# Tuning a minibinder against a DUF3237 protein

The target is a DUF3237 family protein from Phaeodactylibacter sp.

Target sequence: METRIARTNLDATLQHLFDEEAYLTDITEYGVSWESLVKGKQLPPPQGARFDIAFEGKIFGDKINGKVKGVDYLMARGDGKFILALHATIVTDDGAVIALQEKGIMVQSPDGNGQLYLTMNFSTAYSNYQWINGIQVWGVGTSFLSEGEGRVTISGFVNKFRQLNS

Starting minibinder: SSDRYEELKEELLEFFAIQMEDWGEDDGGDPDALAEFLRENFEFFEALFRYLASKNGDDFDFDFDFDFL

Modelled complex:
Amino acid sequence: METRIARTNLDATLQHLFDEEAYLTDITEYGVSWESLVKGKQLPPPQGARFDIAFEGKIFGDKINGKVKGVDYLMARGDGKFILALHATIVTDDGAVIALQEKGIMVQSPDGNGQLYLTMNFSTAYSNYQWINGIQVWGVGTSFLSEGEGRVTISGFVNKFRQLNS
Amino acid sequence: SSDRYEELKEELLEFFAIQMEDWGEDDGGDPDALAEFLRENFEFFEALFRYLASKNGDDFDFDFDFDFL
């Protein structure tokens, strides 16, 4: 039996832009304990559980390096899905200030780590970073919520980032 | 494994459905609109799927299938 050629994918269309590492710094609860929920001691109520999760960390890559700080306006839905909605500020090592919005989901695995899937979108008037305003960045990463303060790692990818290719 | 392939596929589909809803699509989006979005960007999403699989130590040699959309 002759095998067919697998469709070639496409590393040329998947451009890595940056990595991010962040730590949770403060949590606002709206009637449900964050600790109890992430440790599996409480299920989300039918209406879901809301949290504001402050975080800070670093972003690093070939074209962008700096500190990131923001808040995830998270909903733990009653069906068990974690819906993420983040607003953050990046201050780059060369002094630019970039607004960052992230939206997506977290899926916890049985081994305690979470898998993150995010859209990431940027806004800035700083001339050195105009290239970032018009691109759709896709983030994937891992959360480690079962120990300590909570930590996440994210890698950001673009489909058609022509400024990175030029 | 094939079980991890199906898990990744379902997670990605769920992510995109939620993103279509957040992008202002009425009523959480038309299933046909999600299918069209994925088809228009299929090479990128297949590459992202392969990246995720490789991070987990898996090496898949098969096409990503959107036919159920």

Every structure and binding outcome here was predicted by computer, and none was measured.

## Where the two helices meet the target

Trial 1 made the binder mutations E11T, F42D and Y51I. E11, in helix 1, touched the target's V107 and hydrogen-bonded to its Y117. In helix 2, Y51 lay against the target's V140 and F157, while F42 had no lasting contact. Computed binding went down sharply, and the starting design remained the baseline. The variant could not be placed reliably, though shortening both contacting side chains may have left gaps.

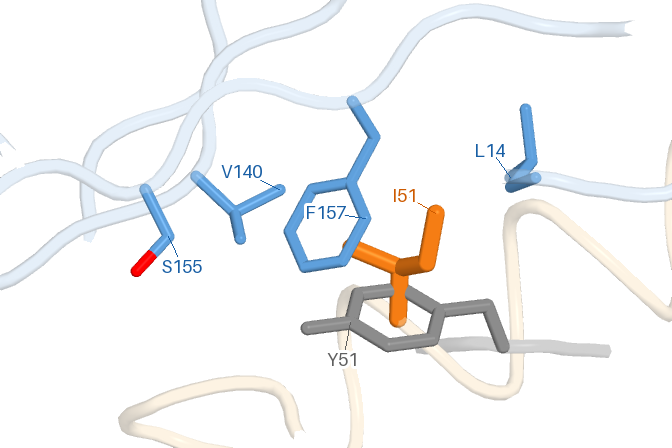
Y51I beside the target's L14, V140, S155 and F157, with the old side chain gray, the new one orange and target residues blue. Here and below, any dashes link polar atoms that lie close in one sampled model; only those that persist from model to model count as bonds in the text.

Trial 2 combined E11A, Q19H and F45I. Besides E11, this altered Q19, which hydrogen-bonded to the target's T119 and K103 backbone, and F45, which touched its W138. Computed binding fell steeply, leaving no dependable binding mode. Alanine cannot reproduce E11's hydrogen bond, but any of the three mutations could have contributed.

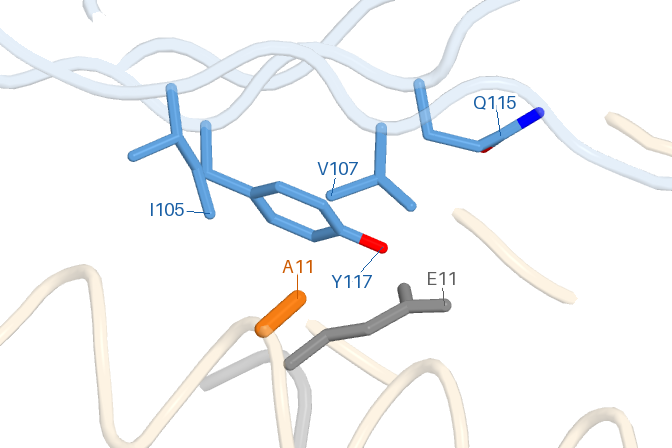
E11A with the target's I105, V107, Q115 and Y117.

In trial 3, F15K came with F42D and D61W. F15 nestled among the target's G104, I105, Y117, L118, T119 and W138, whereas F42 and the loop residue D61 made no regular contact. The result was a large drop in computed binding. The complex was uncertain, but putting a charge into such a hydrophobic patch was probably costly.

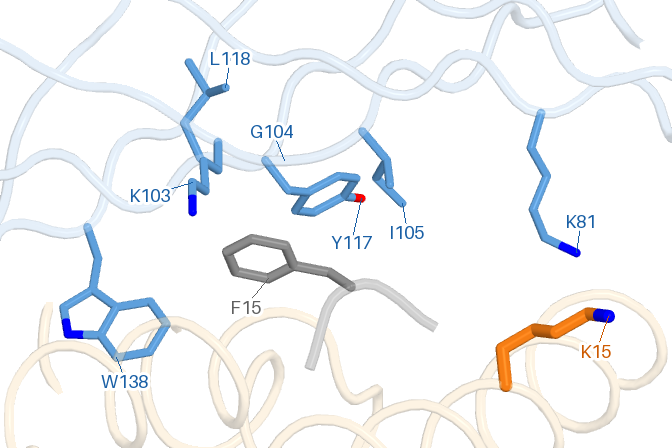
F15K laid onto the earlier design's pose, among the target's K81, K103, G104, I105, Y117, L118 and W138.

## Along helix 2

Trial 4 paired E46N with A47S. E46 had no consistent partner, and A47 rested on the target's L10 and L14. Computed binding held level, so neither was kept. N46 grazed the target's L10, while S47 retained alanine's contacts and hydrogen-bonded to the L10 backbone. That bond may merely have replaced one with water.

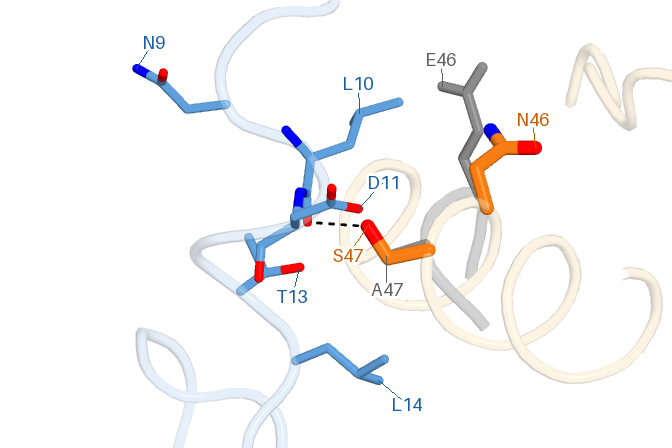
A47S and E46N near the target's N9, L10, D11, T13 and L14.

Trial 5 tried F15W, F44I and E46D. F15 occupied its hydrophobic patch, F44 spanned the target's L14, W138, F157, V158 and N159, and E46 was free. Down went computed binding, by a wide margin. With no trustworthy structure and two contacting rings changed together, the cause remained open.

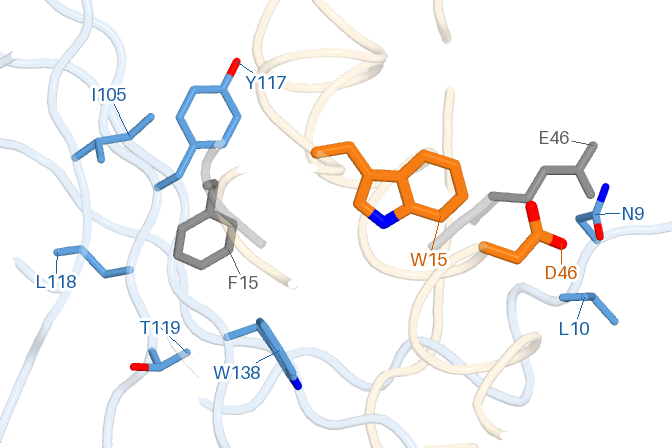
F15W and E46D laid onto the earlier design's pose, with the target's N9, L10, I105, Y117, L118, T119 and W138.

Trial 6 introduced F42L and R50T at positions with no stable hold on the target. Computed binding was essentially unchanged, and the baseline stayed. The replacements found no partners either, which probably explains the indifference.

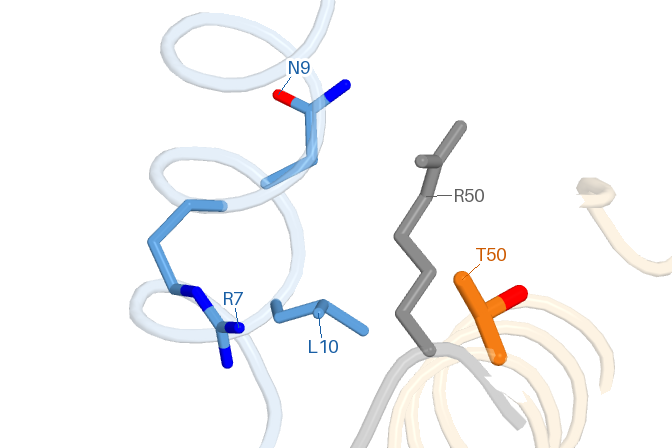
R50T near the target's R7, N9 and L10.

Trial 7 brought L48S and L52F. L48 met the target's L14, V140 and F157, and L52 met its Y117 and V140. Computed binding went down, and the variant had no well-defined position. Serine may have left a hydrophobic surface uncovered, or phenylalanine may have crowded it.

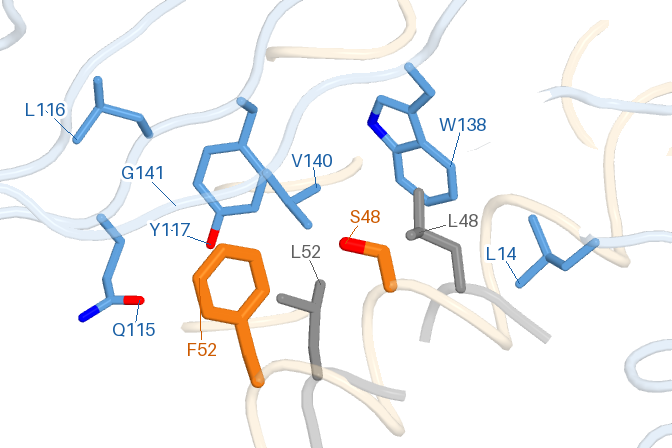
L52F and L48S with the target's L14, Q115, L116, Y117, W138, V140 and G141.

Trial 8 joined E11Q to F44I. E11 held its hydrogen bond to the target's Y117, and F44 covered the stretch around the target's W138 and F157. Computed binding went up substantially, making this the new baseline.

Q11 kept glutamate's contacts without its charge, while I44 touched only the target's W138. The binder's W23 gained the target's Q136, and its L48 gained W138. Meanwhile, the binder's F37 and F45 left W138, and its N41 lost a hydrogen bond to the target's N159. The smaller residue at 44 may have let the helices settle better, but the contacts do not clearly explain the gain, and neither mutation was tested alone.

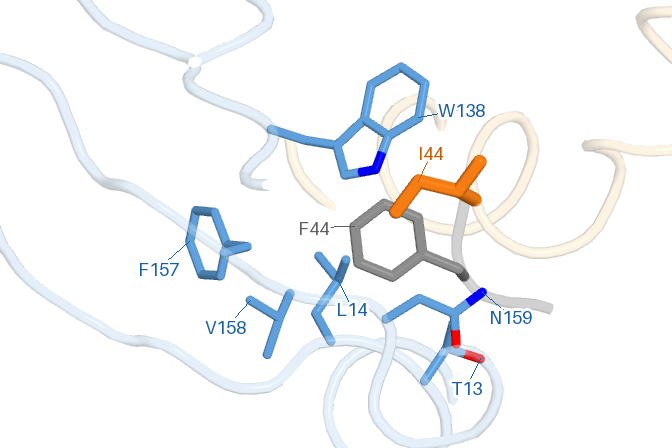
F44I with the target's T13, L14, W138, F157, V158 and N159.

## Around Y117 and W138

Trial 9 added L52A and D61E to that baseline. L52 bridged the target's Y117 and V140, and D61 had no regular partner. Computed binding declined. A52 only brushed Y117 and E61 stayed unengaged, so lost hydrophobic packing was the likely cause.

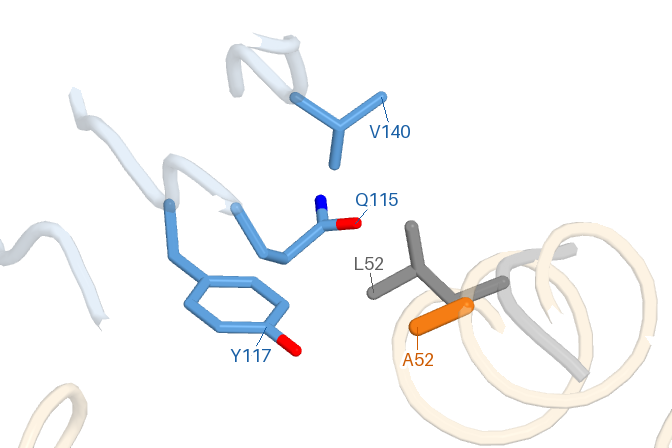
L52A beside the target's Q115, Y117 and V140.

Trial 10 combined F15W, E21D and N41T. F15 sat in its usual patch, E21 was free, and N41 skimmed the target's R162. Computed binding dropped heavily. W15 kept much of the patch but lost the target's G104 and T119, D21 stayed free, and T41 grazed the target's W138.

The binder's R50 gained a salt bridge to the target's D11. However, the binder's F16, Q19 and D22 lost, respectively, contact with the target's W138, a hydrogen bond to T119 and contact with K103. Helix 1 seemed to have loosened, though no single mutation could be blamed.

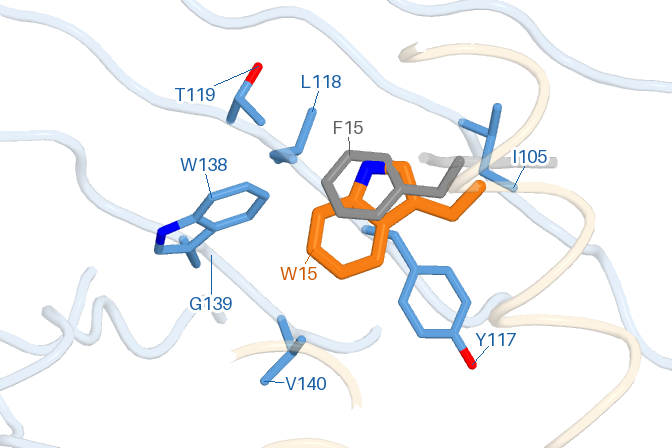
F15W among the target's I105, Y117, L118, T119, W138, G139 and V140.

Next, trial 11 made F15M, E40K and I44V. Alongside F15, these changed E40, which lightly touched the target's R162, and I44, which leaned on its W138. A large fall in computed binding followed.

The binder shifted, and M15 retained only the target's Y117, L118 and W138. K40 still skimmed R162, and V44 touched W138 and N159. Helix 1 gained contacts around the target's K103 to I105, but its Q19 lost the hydrogen bond and its W23 left W138. Flexible methionine may have anchored the helix less well than a ring.

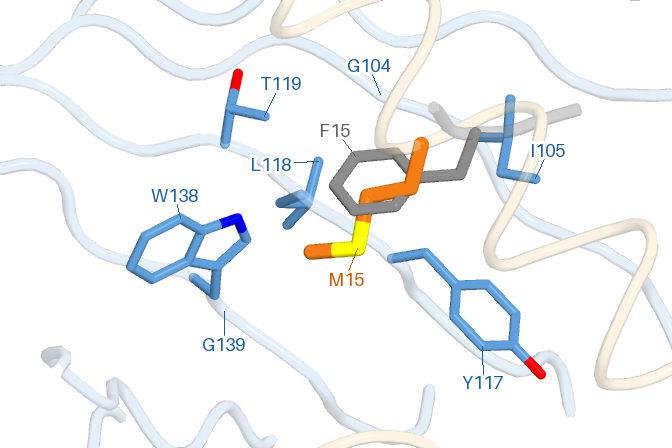
F15M among the target's G104, I105, Y117, L118, T119, W138 and G139.

Trial 12 tested L52E and D59N, replacing the leucine against the target's Y117 and V140 and a loop residue with no steady partner. Computed binding went far down. E52 hydrogen-bonded to Y117 but lost leucine's packing, and N59 stayed free. As with alanine, the position appeared to miss a sizeable hydrophobic side chain.

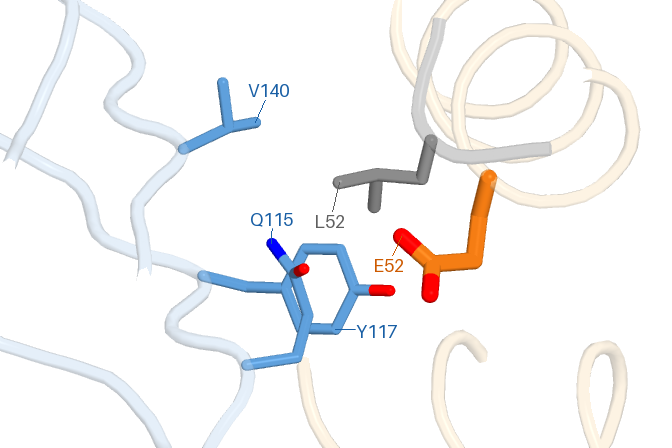
L52E beside the target's Q115, Y117 and V140.

## The rim of the interface

Trial 13 introduced E40K, F42K and S54R. E40 grazed the target's R162, while F42 and S54 made no lasting contact. Computed binding rose, and all three entered the baseline. K40 formed a backbone hydrogen bond with R162, K42 stayed free, and R54 brushed the target's N9. The binder's E14 also picked up the target's I105. These modest changes do not single out a cause, though easing the binder's strong negative charge may have helped.

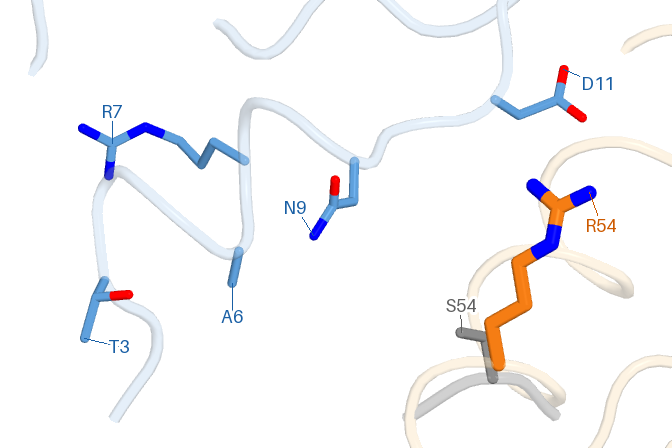
S54R near the target's T3, A6, R7, N9 and D11.

Trial 14 paired I18F with D67S. I18 just reached the target's I83 and I105, and D67 lay unengaged in the tail. Computed binding hardly moved, so both were dropped. S67 stayed free, while F18 spread over the target's I83, K103, G104 and I105. Losses may have cancelled that gain: the binder's E14 lost a salt bridge to the target's R77, its F15 left G104, and its Y51 left L14.

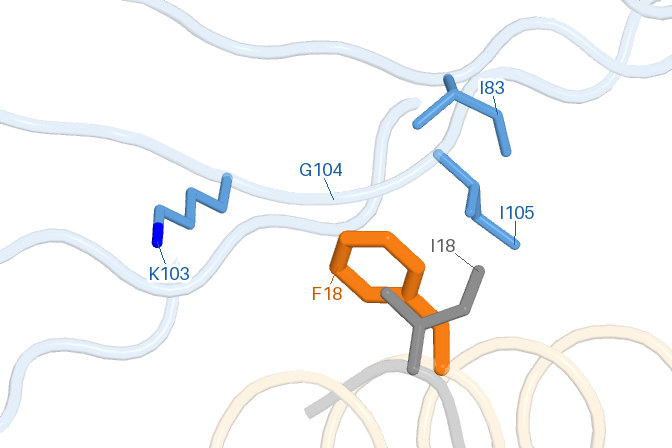
I18F against the target's I83, K103, G104 and I105.

## The aromatic patch under helix 1

Trial 15 combined F15W, I18F and P31E. F15 filled its patch, I18 skimmed the edge, and P31 had no partner. Computed binding stayed about even, and the baseline stood. W15 touched the target's Y117, L118, W138 and V140, F18 covered the same residues as before, and E31 was free. The binder's E14 again lost the target's R77, and its L52 lost Y117, suggesting another even trade.

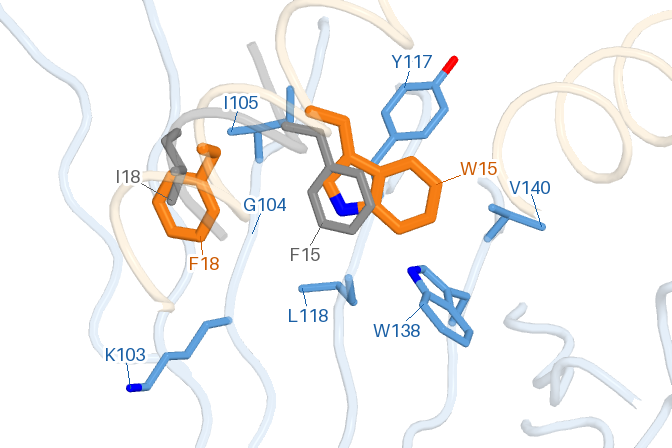
F15W and I18F with the target's K103, G104, I105, Y117, L118, W138 and V140.

In trial 16, F15W came with E43A, which replaced a glutamate lightly touching the target's T13 and N159. There was no real change in computed binding, and neither was adopted. W15 exchanged the target's G104 for V140, and A43 still grazed T13. Tryptophan could evidently fit, so the earlier drops may have depended on its companion mutations or on the older baselines.

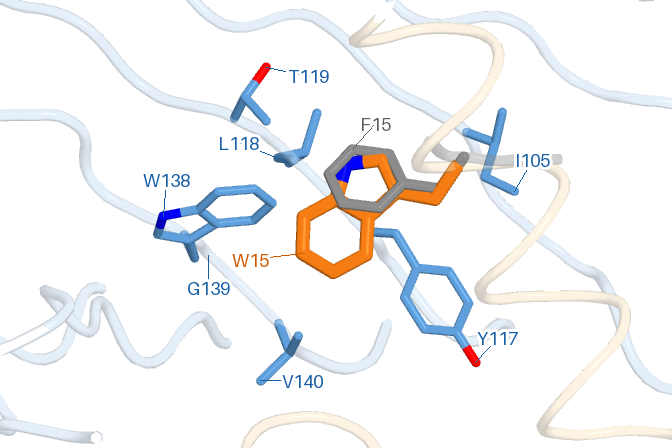
F15W among the target's I105, Y117, L118, T119, W138, G139 and V140.

## The flanks at D11 and Y117

Trial 17 made L12V and R50E. L12 rested on the target's Y117, and R50 in this baseline formed a salt bridge with the target's D11. Computed binding sank a long way. V12 still touched Y117, but E50 put a negative charge beside D11. The binder's E14 and Y51 also lost the target's I105 and L14, respectively. Repulsion was a plausible cause, consistent with neutral T50 being tolerated earlier, before the bridge had formed.

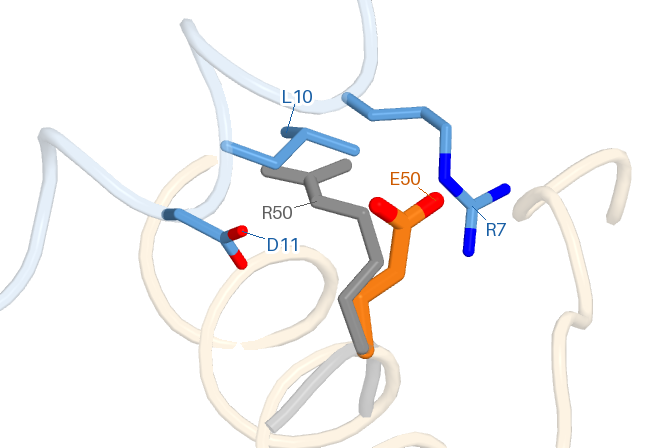
R50E near the target's R7, L10 and D11.

Trial 18 tried L8I, F15I and N41W. L8 brushed the target's Y117, F15 lay in its patch, and N41 no longer had a partner. Computed binding went down markedly, with no reliable arrangement of the complex. Branched isoleucine may have filled the patch poorly, although the other mutations could also have mattered.

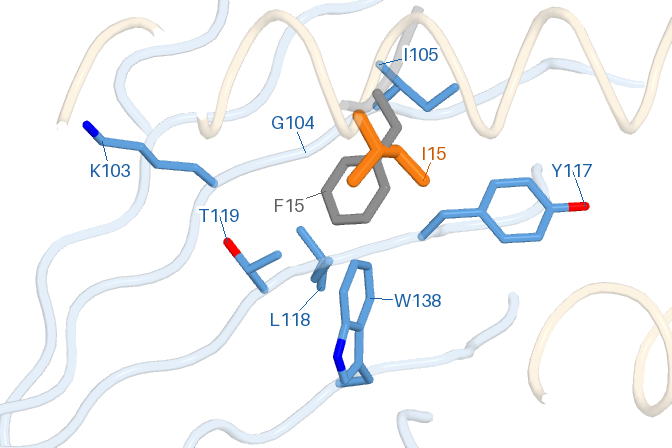
F15I with the target's K103, G104, I105, Y117, L118, T119 and W138.

Trial 19 combined L8F, Q11I and L48F. L8 grazed the target's Y117, Q11 touched V107 and hydrogen-bonded to Y117, and L48 met the target's L14 and W138. The loss in computed binding was large.

F8 drifted out of contact, I11 kept the packing without the hydrogen bond, and F48 lay against the target's Y117, W138 and V140. The binder's Q19 gained a hydrogen bond to the target's K103 backbone, but its Y51 lost L14 and F157, and its L52 lost V140. Crowding at 48 and the missing bond at 11 were both plausible causes.

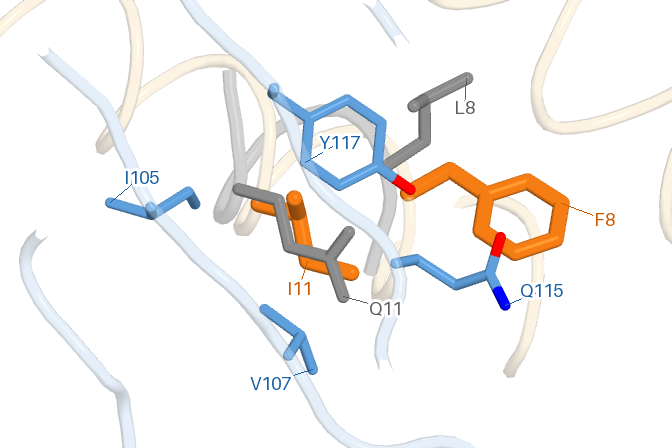
Q11I and L8F near the target's I105, V107, Q115 and Y117.

## What this target wants

The best design came from trial 13 and carried E11Q, E40K, F42K, F44I and S54R. Its computed binding was far above the start's, and its interface was confidently predicted.

Final sequence: SSDRYEELKEQLLEFFAIQMEDWGEDDGGDPDALAEFLRKNKEIFEALFRYLARKNGDDFDFDFDFDFL

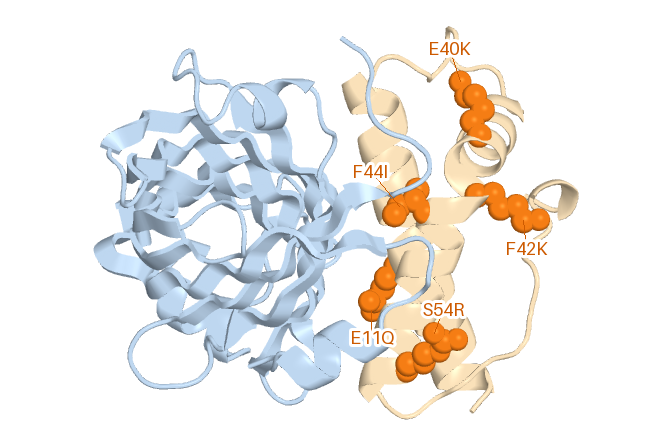
The final complex, with the target pale blue, the binder pale orange and side chains that differ from the start as orange spheres.

The predictions favor hydrophobic cover over the target's Y117, W138 and V140. On the binder, that means an aromatic ring at 15, with phenylalanine sufficient, supported by L12, F16 and W23. Helix 2 contributes isoleucine at 44, leucines at 48 and 52, and Y51 against the target's V140 and F157.

Around that core, the favored binder has Q11 hydrogen-bonded to the target's Y117 and Q19 to its T119. Its charges complement their neighbors: E14 faces the target's R77 and K81, D22 faces K103, and R50 faces D11. K40, K42 and R54 were favored as a group.

The predictions argue against nonaromatic residues at 15, small or charged ones at 52, an acid at 50, and giving up the hydrogen bond at 11. Because mutations always came in groups, each of these preferences is an inference.